# A nanobody against a Bifidobacterium plasmid activator

The target was the plasmid replication, integration and excision activator from Bifidobacterium.

Target sequence: MVMAMTPVDVQRFGSLSVVAVMPDERDGQQKTDKRSGLPRWRVQALRQPVDGARAQLIYISVPSATPPSFPPMTLIDPVGLVAIDWAMNGSHGLSYMADAVREA

Starting nanobody, numbered sequentially along the chain: QVQLQESGGGLVQAGESLRLSCAASGGTISSYYLGWFRQAPGKEREFVASISSDGSEKYAMDFVKGRFTISRDNSKNTLYLQMNSLKPEDTAVYYCAAFRKEGRLRVFARPGYWGQGTQVTVSS

Folding the sequences together gives this model.
Amino acid sequence: MVMAMTPVDVQRFGSLSVVAVMPDERDGQQKTDKRSGLPRWRVQALRQPVDGARAQLIYISVPSATPPSFPPMTLIDPVGLVAIDWAMNGSHGLSYMADAVREA
Amino acid sequence: QVQLQESGGGLVQAGESLRLSCAASGGTISSYYLGWFRQAPGKEREFVASISSDGSEKYAMDFVKGRFTISRDNSKNTLYLQMNSLKPEDTAVYYCAAFRKEGRLRVFARPGYWGQGTQVTVSS
């Protein structure tokens, strides 16, 4: 598996609105953050790019002692957002991680 | 500054129960999210359970779900962990922690205060 991690300029990334929060799982087991031991969560967000491109759903993985809780469609600002460009078994994609999320 | 002190640890047999307490002094903890962590010898500290400031939201890791119950009493400035059906794998030093609330932050990844720990030993 090949992964590349690229810092994201959040000012140019577009707006992010929360759709859902779910455990960040692999093989039915919630991942834990290696440094803190905290559970990891996947924040599903609707991204609206600044350049007028189509809105897209993205997932942002964050560590948190509690499930992140947001009113529906809350605008968020991720902290320390990175894009993870991965390739595996002839597939590829983008995923995201952040150190935290806060309301915009 | 808030200071946290755990108590209630000890030696028990598998299947028994213990109740841990974490008393705060030097300030109130009623506005903090609180949690329990544990660390077994030679292992990294791991998260066990957390509770929101008013006690309305609780989360526990799957390895303790259904056996451990986190609670708090803000009038007594105290956090609790009721540990039922204890297993030898639960043997560890248990720490309480308070999570600093920072502005509009909606995740709690960094505790601001830690207790000193209390030993729980479960024999088979």
């Amino acid at each position: 598996m090949v992964m590349a991690m690229t810092p994201v300029d959040v000012q140019r990334f577009g707006s992010l609105s929360v759709v859902a929060v779910m455990p960040d799982e692999r093989d039915g087991q919630q991942k834990t953050d290696k440094r803190s031991g905290l559970p990891r969560w996947r924040v599903q967000a609707l991204r609206q790019p600044v350049d007028g491109a189509r809105a897209q759903l993205i997932y942002i993985s964050v560590p948190s002692a509690t499930p992140p809780s947001f009113p529906p469609m809350t605008l968020i600002d991720p902290v320390g957002l990175v894009a993870i460009d991965w390739a595996m078994n002839g597939s590829h994609g983008l995923s995201y991680m952040a150190d935290a999320v806060r309301e915009a | 500054q808030v200071q946290l002190q755990e108590s209630g640890g000890g030696l028990v047999q598998a299947g028994e129960s213990l109740r841990l307490s974490c008393a705060a002094s030097g300030g109130t903890i009623s506005s903090y999210y609180l949690g329990w962590f544990r660390q077994a010898p030679g292992k990294e500290r791991e998260f066990v359970a957390s509770i929101s400031s008013d006690g309305s939201e609780k989360y526990a890791m799957d390895f303790v779900k259904g056996r451990f119950t986190i609670s708090r009493d803000n009038s007594k400035n105290t956090l609790y962990l009721q540990m039922n059906s204890l297993k030898p794998e639960d043997t560890a030093v248990y720490y309480c922690a308070a999570f600093r609330k920072e502005g509009r932050l909606r995740v709690f990844a960094r505790p601001g205060y830690w207790g000193q720990g209390t030993q729980v030993t479960v024999s088979s």

All structures and binding changes described here were predicted by a computational model, and none was observed experimentally.

## CDR1 and CDR3 around target A65 and T66

The first mutant carried Y33D in the binder's CDR1, where the tyrosine lay against target T66. Predicted affinity decreased. The model could not place the mutant reliably; a short, charged aspartate was probably a poor substitute for a broad ring resting on threonine.

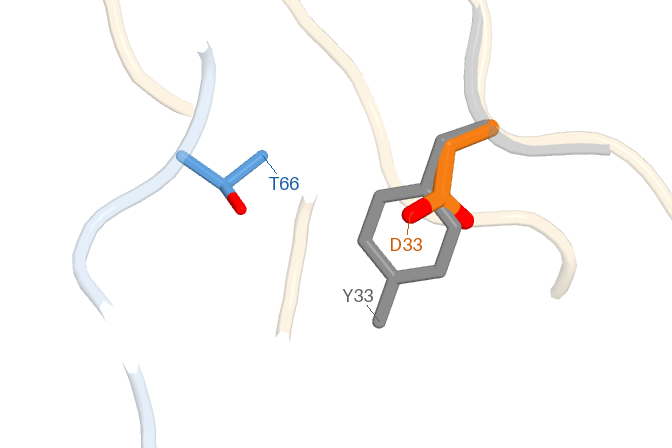
Y33D laid onto the parent's pose near target T66, with the old side chain gray, the new one orange and target residues blue. Each close-up shows one of several predicted models, with close polar atoms joined by dashes; the text goes by what most predictions agree on, which may be fewer bonds.

F99Y and F108Y each added a hydroxyl in CDR3. Binder F99 touched target A65, while F108 hydrogen-bonded through its backbone to target S64 and A65. The pair was disfavored by the calculation, and its pose was uncertain. A hydroxyl is costly to bury without a partner, though either mutation could have been responsible.

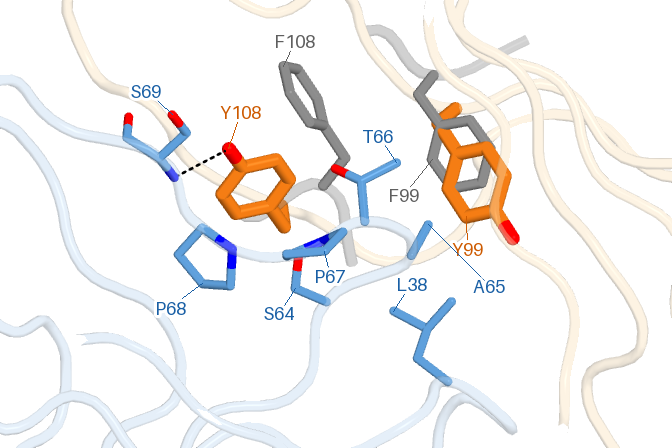
F99Y and F108Y with target L38 and the stretch from S64 to S69.

## CDR3 along the target's P63 to F70 stretch

The next mutant combined R106K and A109S. Binder R106 formed a salt bridge with target E103, lay against F70, and hydrogen-bonded to the backbone at S69 and V101; binder A109 touched target P63. This mutant was predicted to bind more weakly and had no dependable pose. Lysine keeps the charge but lacks arginine's flat, branched hydrogen-bonding group, and serine adds polarity beside a proline, so both may have contributed.

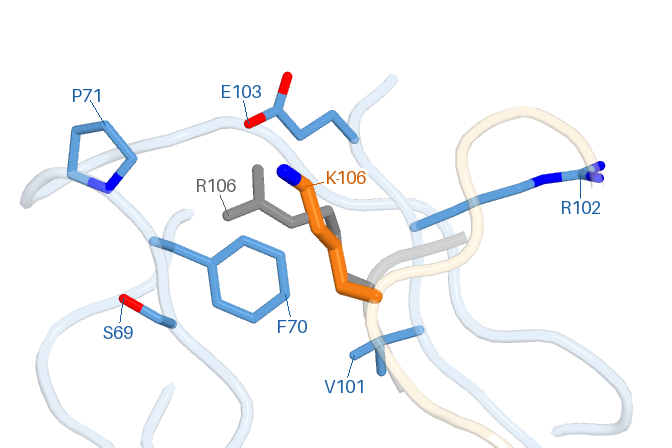
R106K among target S69, F70, P71, V101, R102 and E103.

E57T changed a CDR2 residue with no lasting target contact, and its partner A109T replaced the alanine beside target P63. By the model, the mutant was less likely to bind. No clear pose emerged. Position 109 may have suited a small nonpolar residue, but neither substitution there was tested alone.

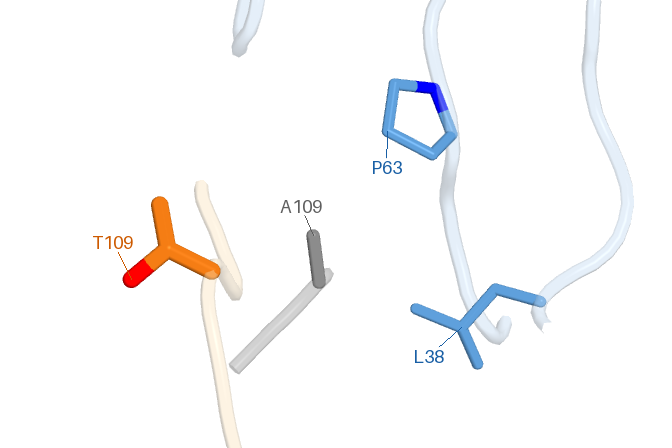
A109T laid onto the parent's pose, with target L38 and P63.

R106F alone exchanged the arginine that reached target S69, F70 and E103 for an aromatic ring. It was predicted to impair binding, and the complex could not be modelled with confidence. Phenylalanine cannot form a salt bridge, and this arrangement of the loop apparently relied on arginine's polar contacts.

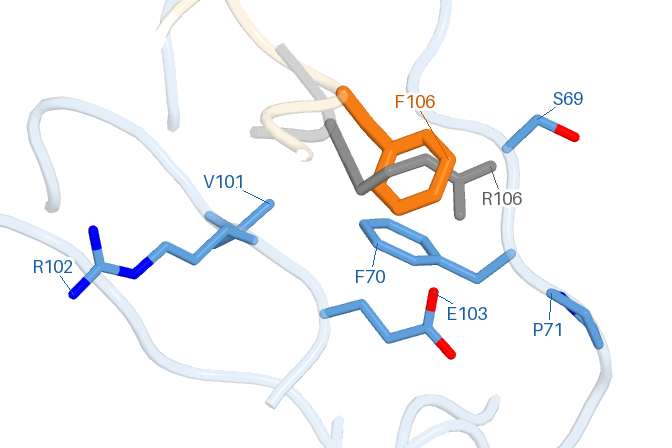
R106F beside target S69 to P71 and V101 to E103.

F108L replaced the phenylalanine whose backbone bonded to target S64 and A65. Predicted affinity increased. Leucine preserved that hydrogen bonding and also settled against target T66, suggesting that the smaller, more flexible side chain fitted better in this pose. The mutant became the parent sequence.

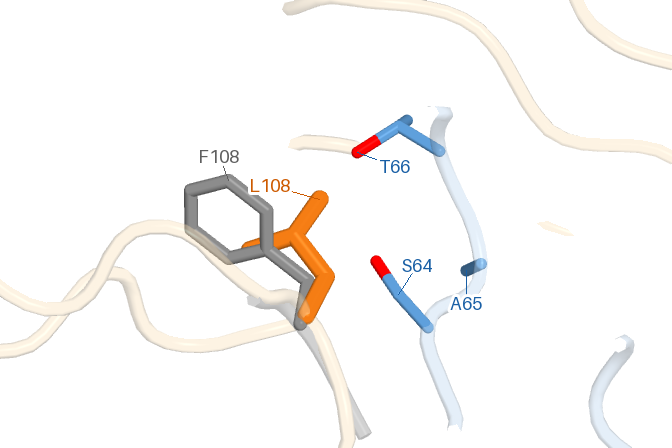
F108L next to target S64, A65 and T66.

On this background, L105I was combined with R106F. Binder L105 only grazed target A100, V101 and R102, while R106 still engaged target S69, F70, V101 and E103. The mutant was predicted to bind much more tightly, and it became the new parent sequence, retaining F108L.

The pose shifted, and CDR3 residues handed their roles to neighbors earlier in the chain. Binder F106 now made the backbone bonds to target S64 and A65 and rested on T66, as L108 had done. Binder I105 lay against target S64, P68 and A100, while V107 left S64 and P68. Binder R104 gave up its backbone pairing with target E103 and took over the contacts with S69 and F70. Finally, binder E102 gained a salt bridge to target R102.

The loop had in effect slipped by two residues. This probably explained why R106 had become dispensable: another arginine now did its job. Isoleucine, whose branching near the backbone favors extended conformations, may have encouraged the slip, but this comparison could not divide the credit between the mutations.

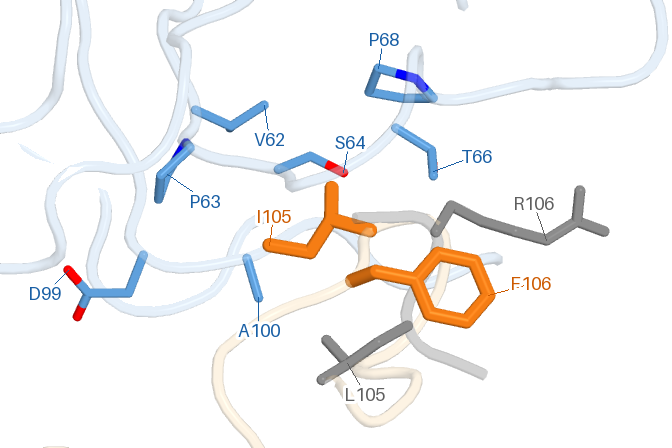
L105I and R106F, with the earlier binder laid onto the mutant's pose, beside target V62 to S64, T66, P68, D99 and A100.

V107P altered a valine that now only brushed target L38. The calculation strongly disfavored it and gave no reliable pose. So small a contact hardly explained the result; more likely, proline's ring distorted the backbone next to binder F106.

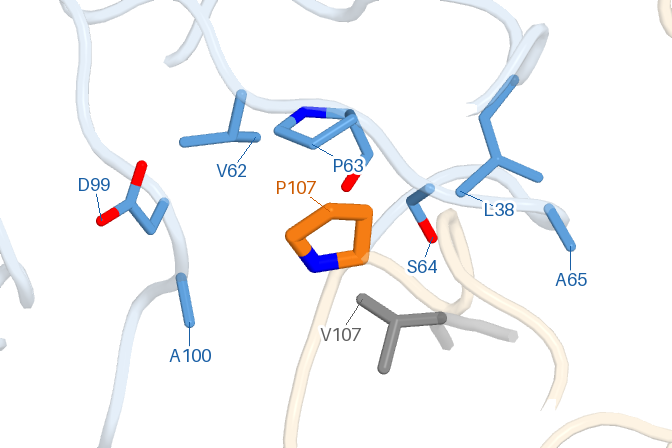
V107P laid onto the parent's pose, with target L38, V62 to A65, D99 and A100.

## Contacts near target T66, A100 and R102

Y33Q and G103P were made together. Binder Y33 rested on target T66, and binder G103 lightly touched target V101 and R102. Predicted affinity decreased sharply. Neither new residue kept a consistent contact, and the binder moved. Its F106 reached target F70 and T74, and its R104 paired with the backbone of target E103. However, the salt bridge to target R102 disappeared, as did the packing of binder F37 on target G37 and binder S50 on target A65. Losing the ring, stiffening the loop, or both could have displaced it.

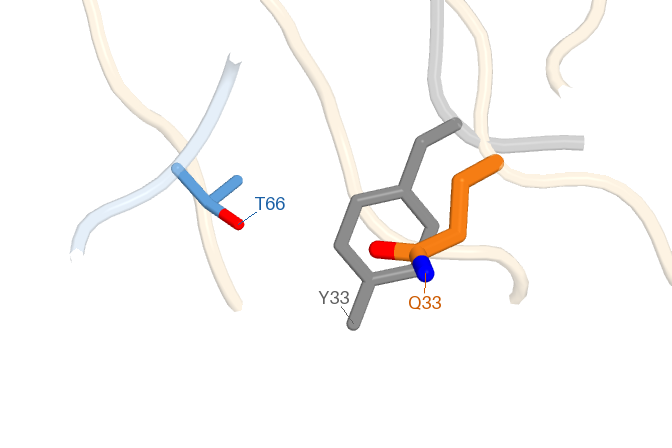
Y33Q beside target T66.

E102S shortened the binder glutamate that lay on target A100 and paired with target R102. By the model, this mutant was far less likely to bind. Serine made only glancing contact with target A100 and V101, and the salt bridge was gone. The position therefore seemed to need both reach and negative charge.

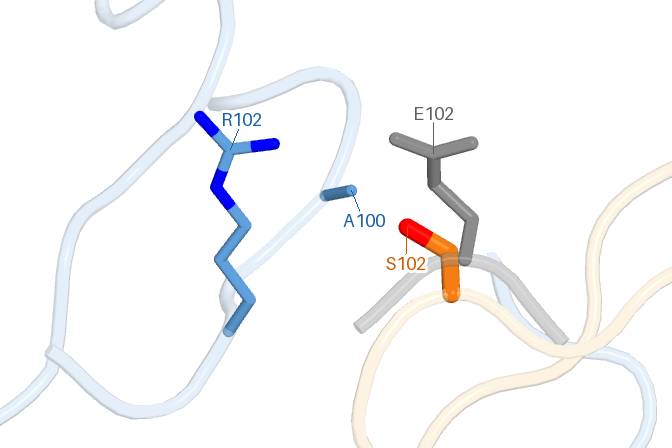
Binder mutation E102S with target A100 and R102.

I105L restored the original leucine in place of the isoleucine lying against target S64, P68 and A100. The reversion was predicted to impair binding severely, leaving no trustworthy pose. Because the two residues are isomers, shape was the likely cause. It also showed that R106F was not sufficient for the earlier predicted gain, even with L108 present.

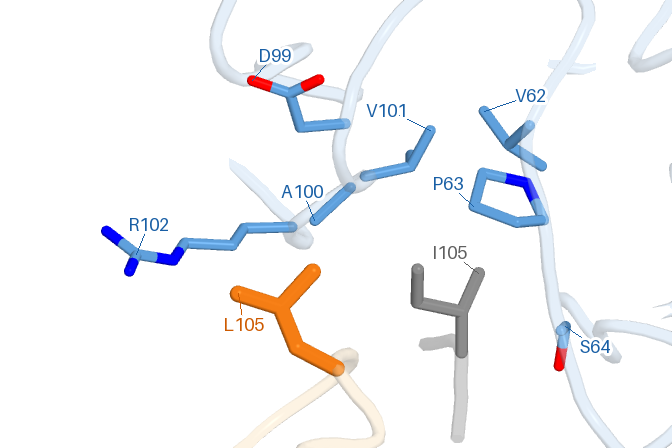
I105L laid onto the parent's pose, among target V62 to S64 and D99 to R102.

The next mutant paired F99G with G103V. Binder F99 covered target L38 and A65, whereas binder G103 scarcely met target V101 and R102. It was predicted to bind far more weakly, and its placement was unresolved. Removing the ring presumably left a hydrophobic gap, and valine may have resisted a turn that glycine allowed; the two effects could not be separated.

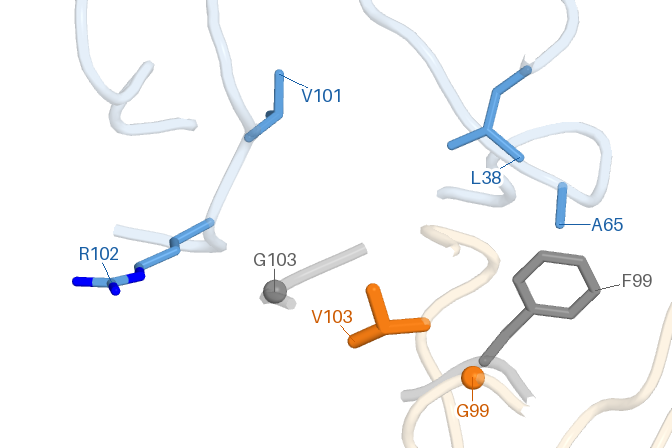
F99G and G103V laid onto the parent's pose, with target L38, A65, V101 and R102.

I105K put a charged residue where binder isoleucine contacted target S64, P68 and A100. Predicted affinity decreased greatly, with no convincing pose. The site was largely nonpolar, but since leucine had also fared poorly, the loss of isoleucine's shape may have mattered as much as the charge.

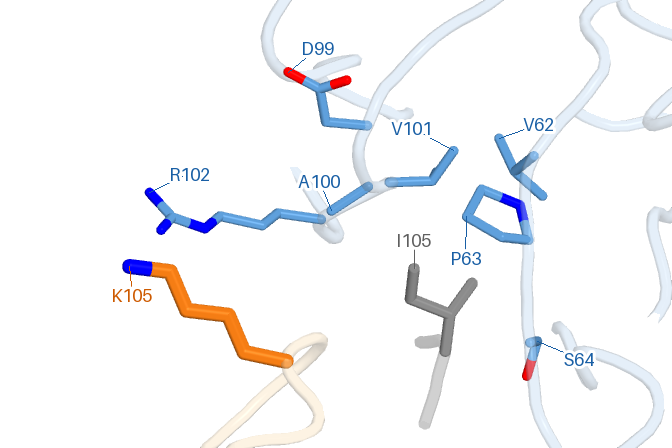
I105K laid onto the parent's pose, among target V62 to S64 and D99 to R102.

## CDR2 and the neighboring CDR3 contacts

Y59W enlarged the CDR2 tyrosine that hydrogen-bonded to target Q30 and nestled against P39, W41 and P67. It was heavily disfavored by the calculation, which did not settle on a pose. Tryptophan lacks the hydroxyl, and its larger ring may not have fitted among those residues.

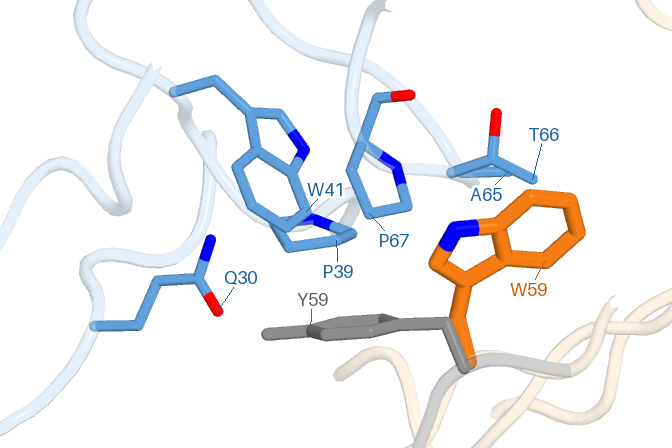
Y59W laid onto the parent's pose, with target Q30, P39, W41 and A65 to P67.

S50V came with F99L. Binder S50 touched target A65 and hydrogen-bonded to its backbone, and binder F99 lay on target L38 and A65. The mutant was much less likely to bind, according to the model. V50 lost the hydrogen bond and only skimmed target A65 and T66, while L99 kept A65 but not L38. Binder Y59 gained contact with target A65 and T66 but lost its bond to Q30, and binder Y33 left T66. Either mutation could have loosened this cluster.

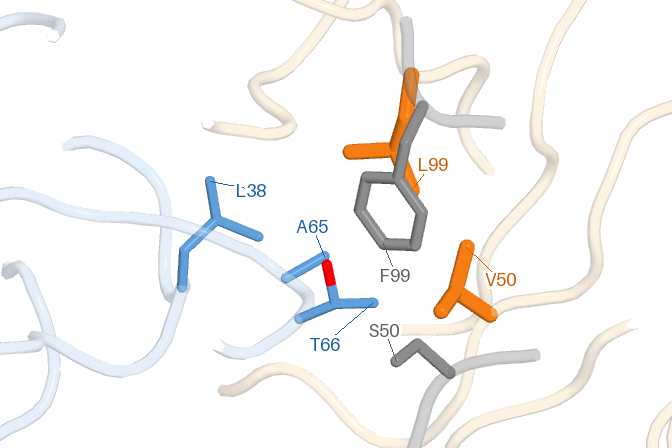
S50V and F99L around target L38, A65 and T66.

R104Q and L108I both lay in CDR3. Binder R104 formed a salt bridge with target E103, rested on F70, and bonded to the backbone at S69 and V101; binder L108 now touched target S36. Together they were predicted to impair binding greatly, and no pose was dependable. Loss of the positive charge was a plausible cause, although L108I was not tested separately.

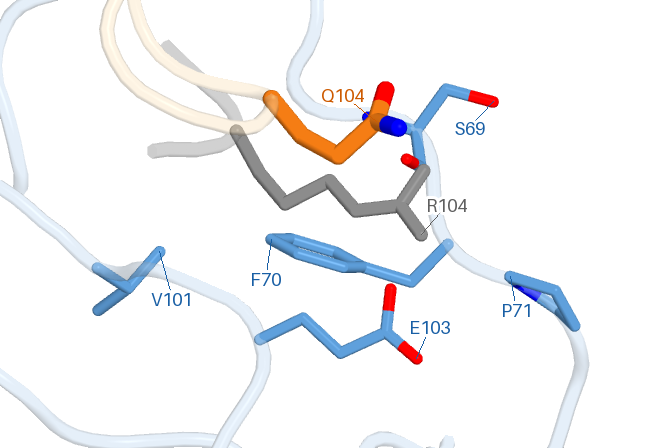
R104Q with target S69, F70, P71, V101 and E103.

E102Q and R104K changed the binder residues that formed salt bridges with target R102 and E103, respectively. Predicted affinity decreased, though less steeply than with E102S. Binder Q102 still lay on target A100 but had no salt bridge. K104 kept the contacts with target F70, V101 and E103, while losing the hydrogen bond to S69. Preserving length at 102 and charge at 104 may have limited the damage.

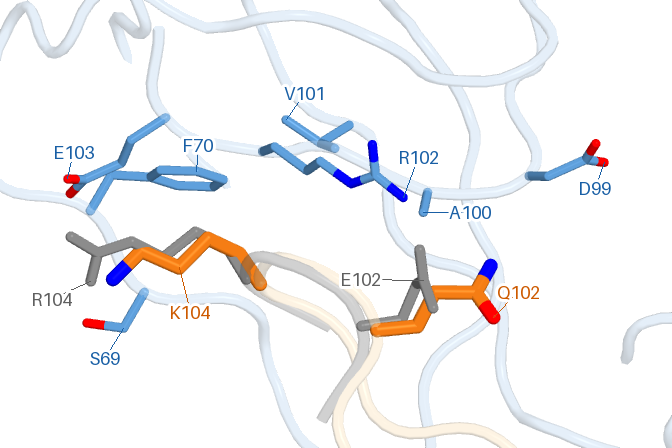
E102Q and R104K beside target S69, F70 and D99 to E103.

S50A and Y59F removed hydroxyls from the CDR2 residues that hydrogen-bonded to target A65 and Q30, respectively. The mutant was predicted to bind much more weakly and could not be positioned reliably. Since the side-chain shapes changed little, at least one of these polar contacts was probably important.

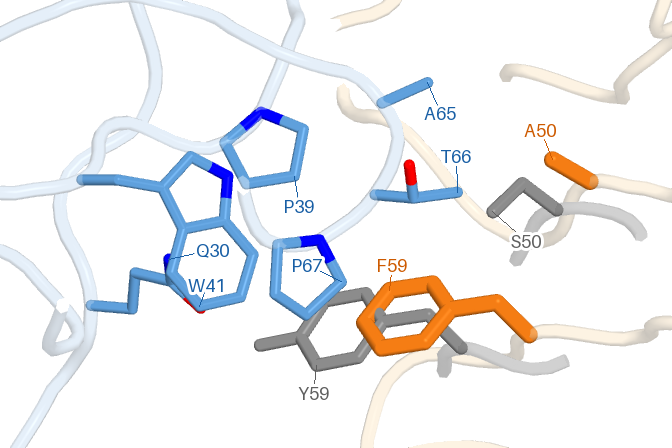
S50A and Y59F with target Q30, P39, W41 and A65 to P67.

V107M lengthened the binder valine that had only marginal contact with target L38. The calculation disfavored it by a wide margin, and the pose was uncertain. The contacts did not explain this. Taken with V107P, it hinted that valine helped maintain the loop's shape.

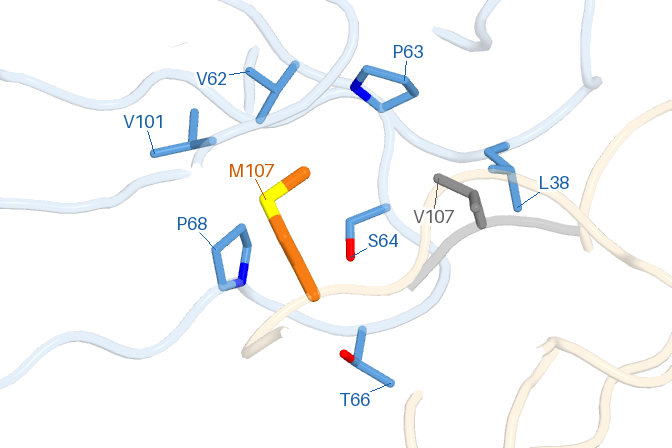
V107M laid onto the parent's pose, with target L38, V62 to S64, T66, P68 and V101.

## The overall interface

The best design carried L105I, R106F and F108L. It was predicted to bind much more tightly than the starting nanobody, although confidence in its modelled interface was only moderate.

Final sequence: QVQLQESGGGLVQAGESLRLSCAASGGTISSYYLGWFRQAPGKEREFVASISSDGSEKYAMDFVKGRFTISRDNSKNTLYLQMNSLKPEDTAVYYCAAFRKEGRIFVLARPGYWGQGTQVTVSS

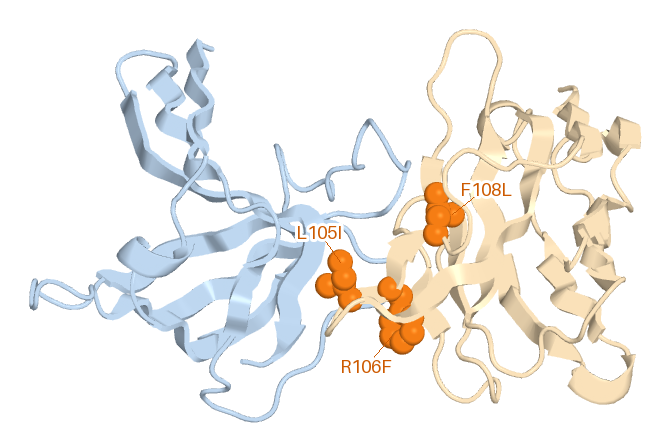
The whole final complex, with the target pale blue, the binder pale orange and side chains that differ from the start as orange spheres.

## What this target wants from a binder

The predictions favored a CDR3 that ran along the target's S64 to F70 stretch and reached the strand from A100 to E103. At binder position 105 they preferred isoleucine against target S64, P68 and A100. Alongside it, F106 bonded through its backbone to target S64 and A65 and rested on T66. Complementary charges flanked this core: glutamate at binder 102 for target R102, and arginine at binder 104 for target E103 and the S69 backbone.

Elsewhere, the favored design kept aromatic rings at binder 33 and 99, serine at 50 for the target A65 backbone, and tyrosine at 59 for target Q30, P39, W41 and P67. Much of this evidence came from paired mutations. Binder framework residues F37, F47 and M61 covered the target's G37 to P39 loop, and E44 touched target K34, but these were never varied.

The calculations argued against removing the salt bridges or the CDR2 hydroxyls, enlarging Y59, or placing leucine or lysine at 105. They also cautioned against treating binder G103 and V107 as free positions, since residues with little target contact may still set the shape of the loop.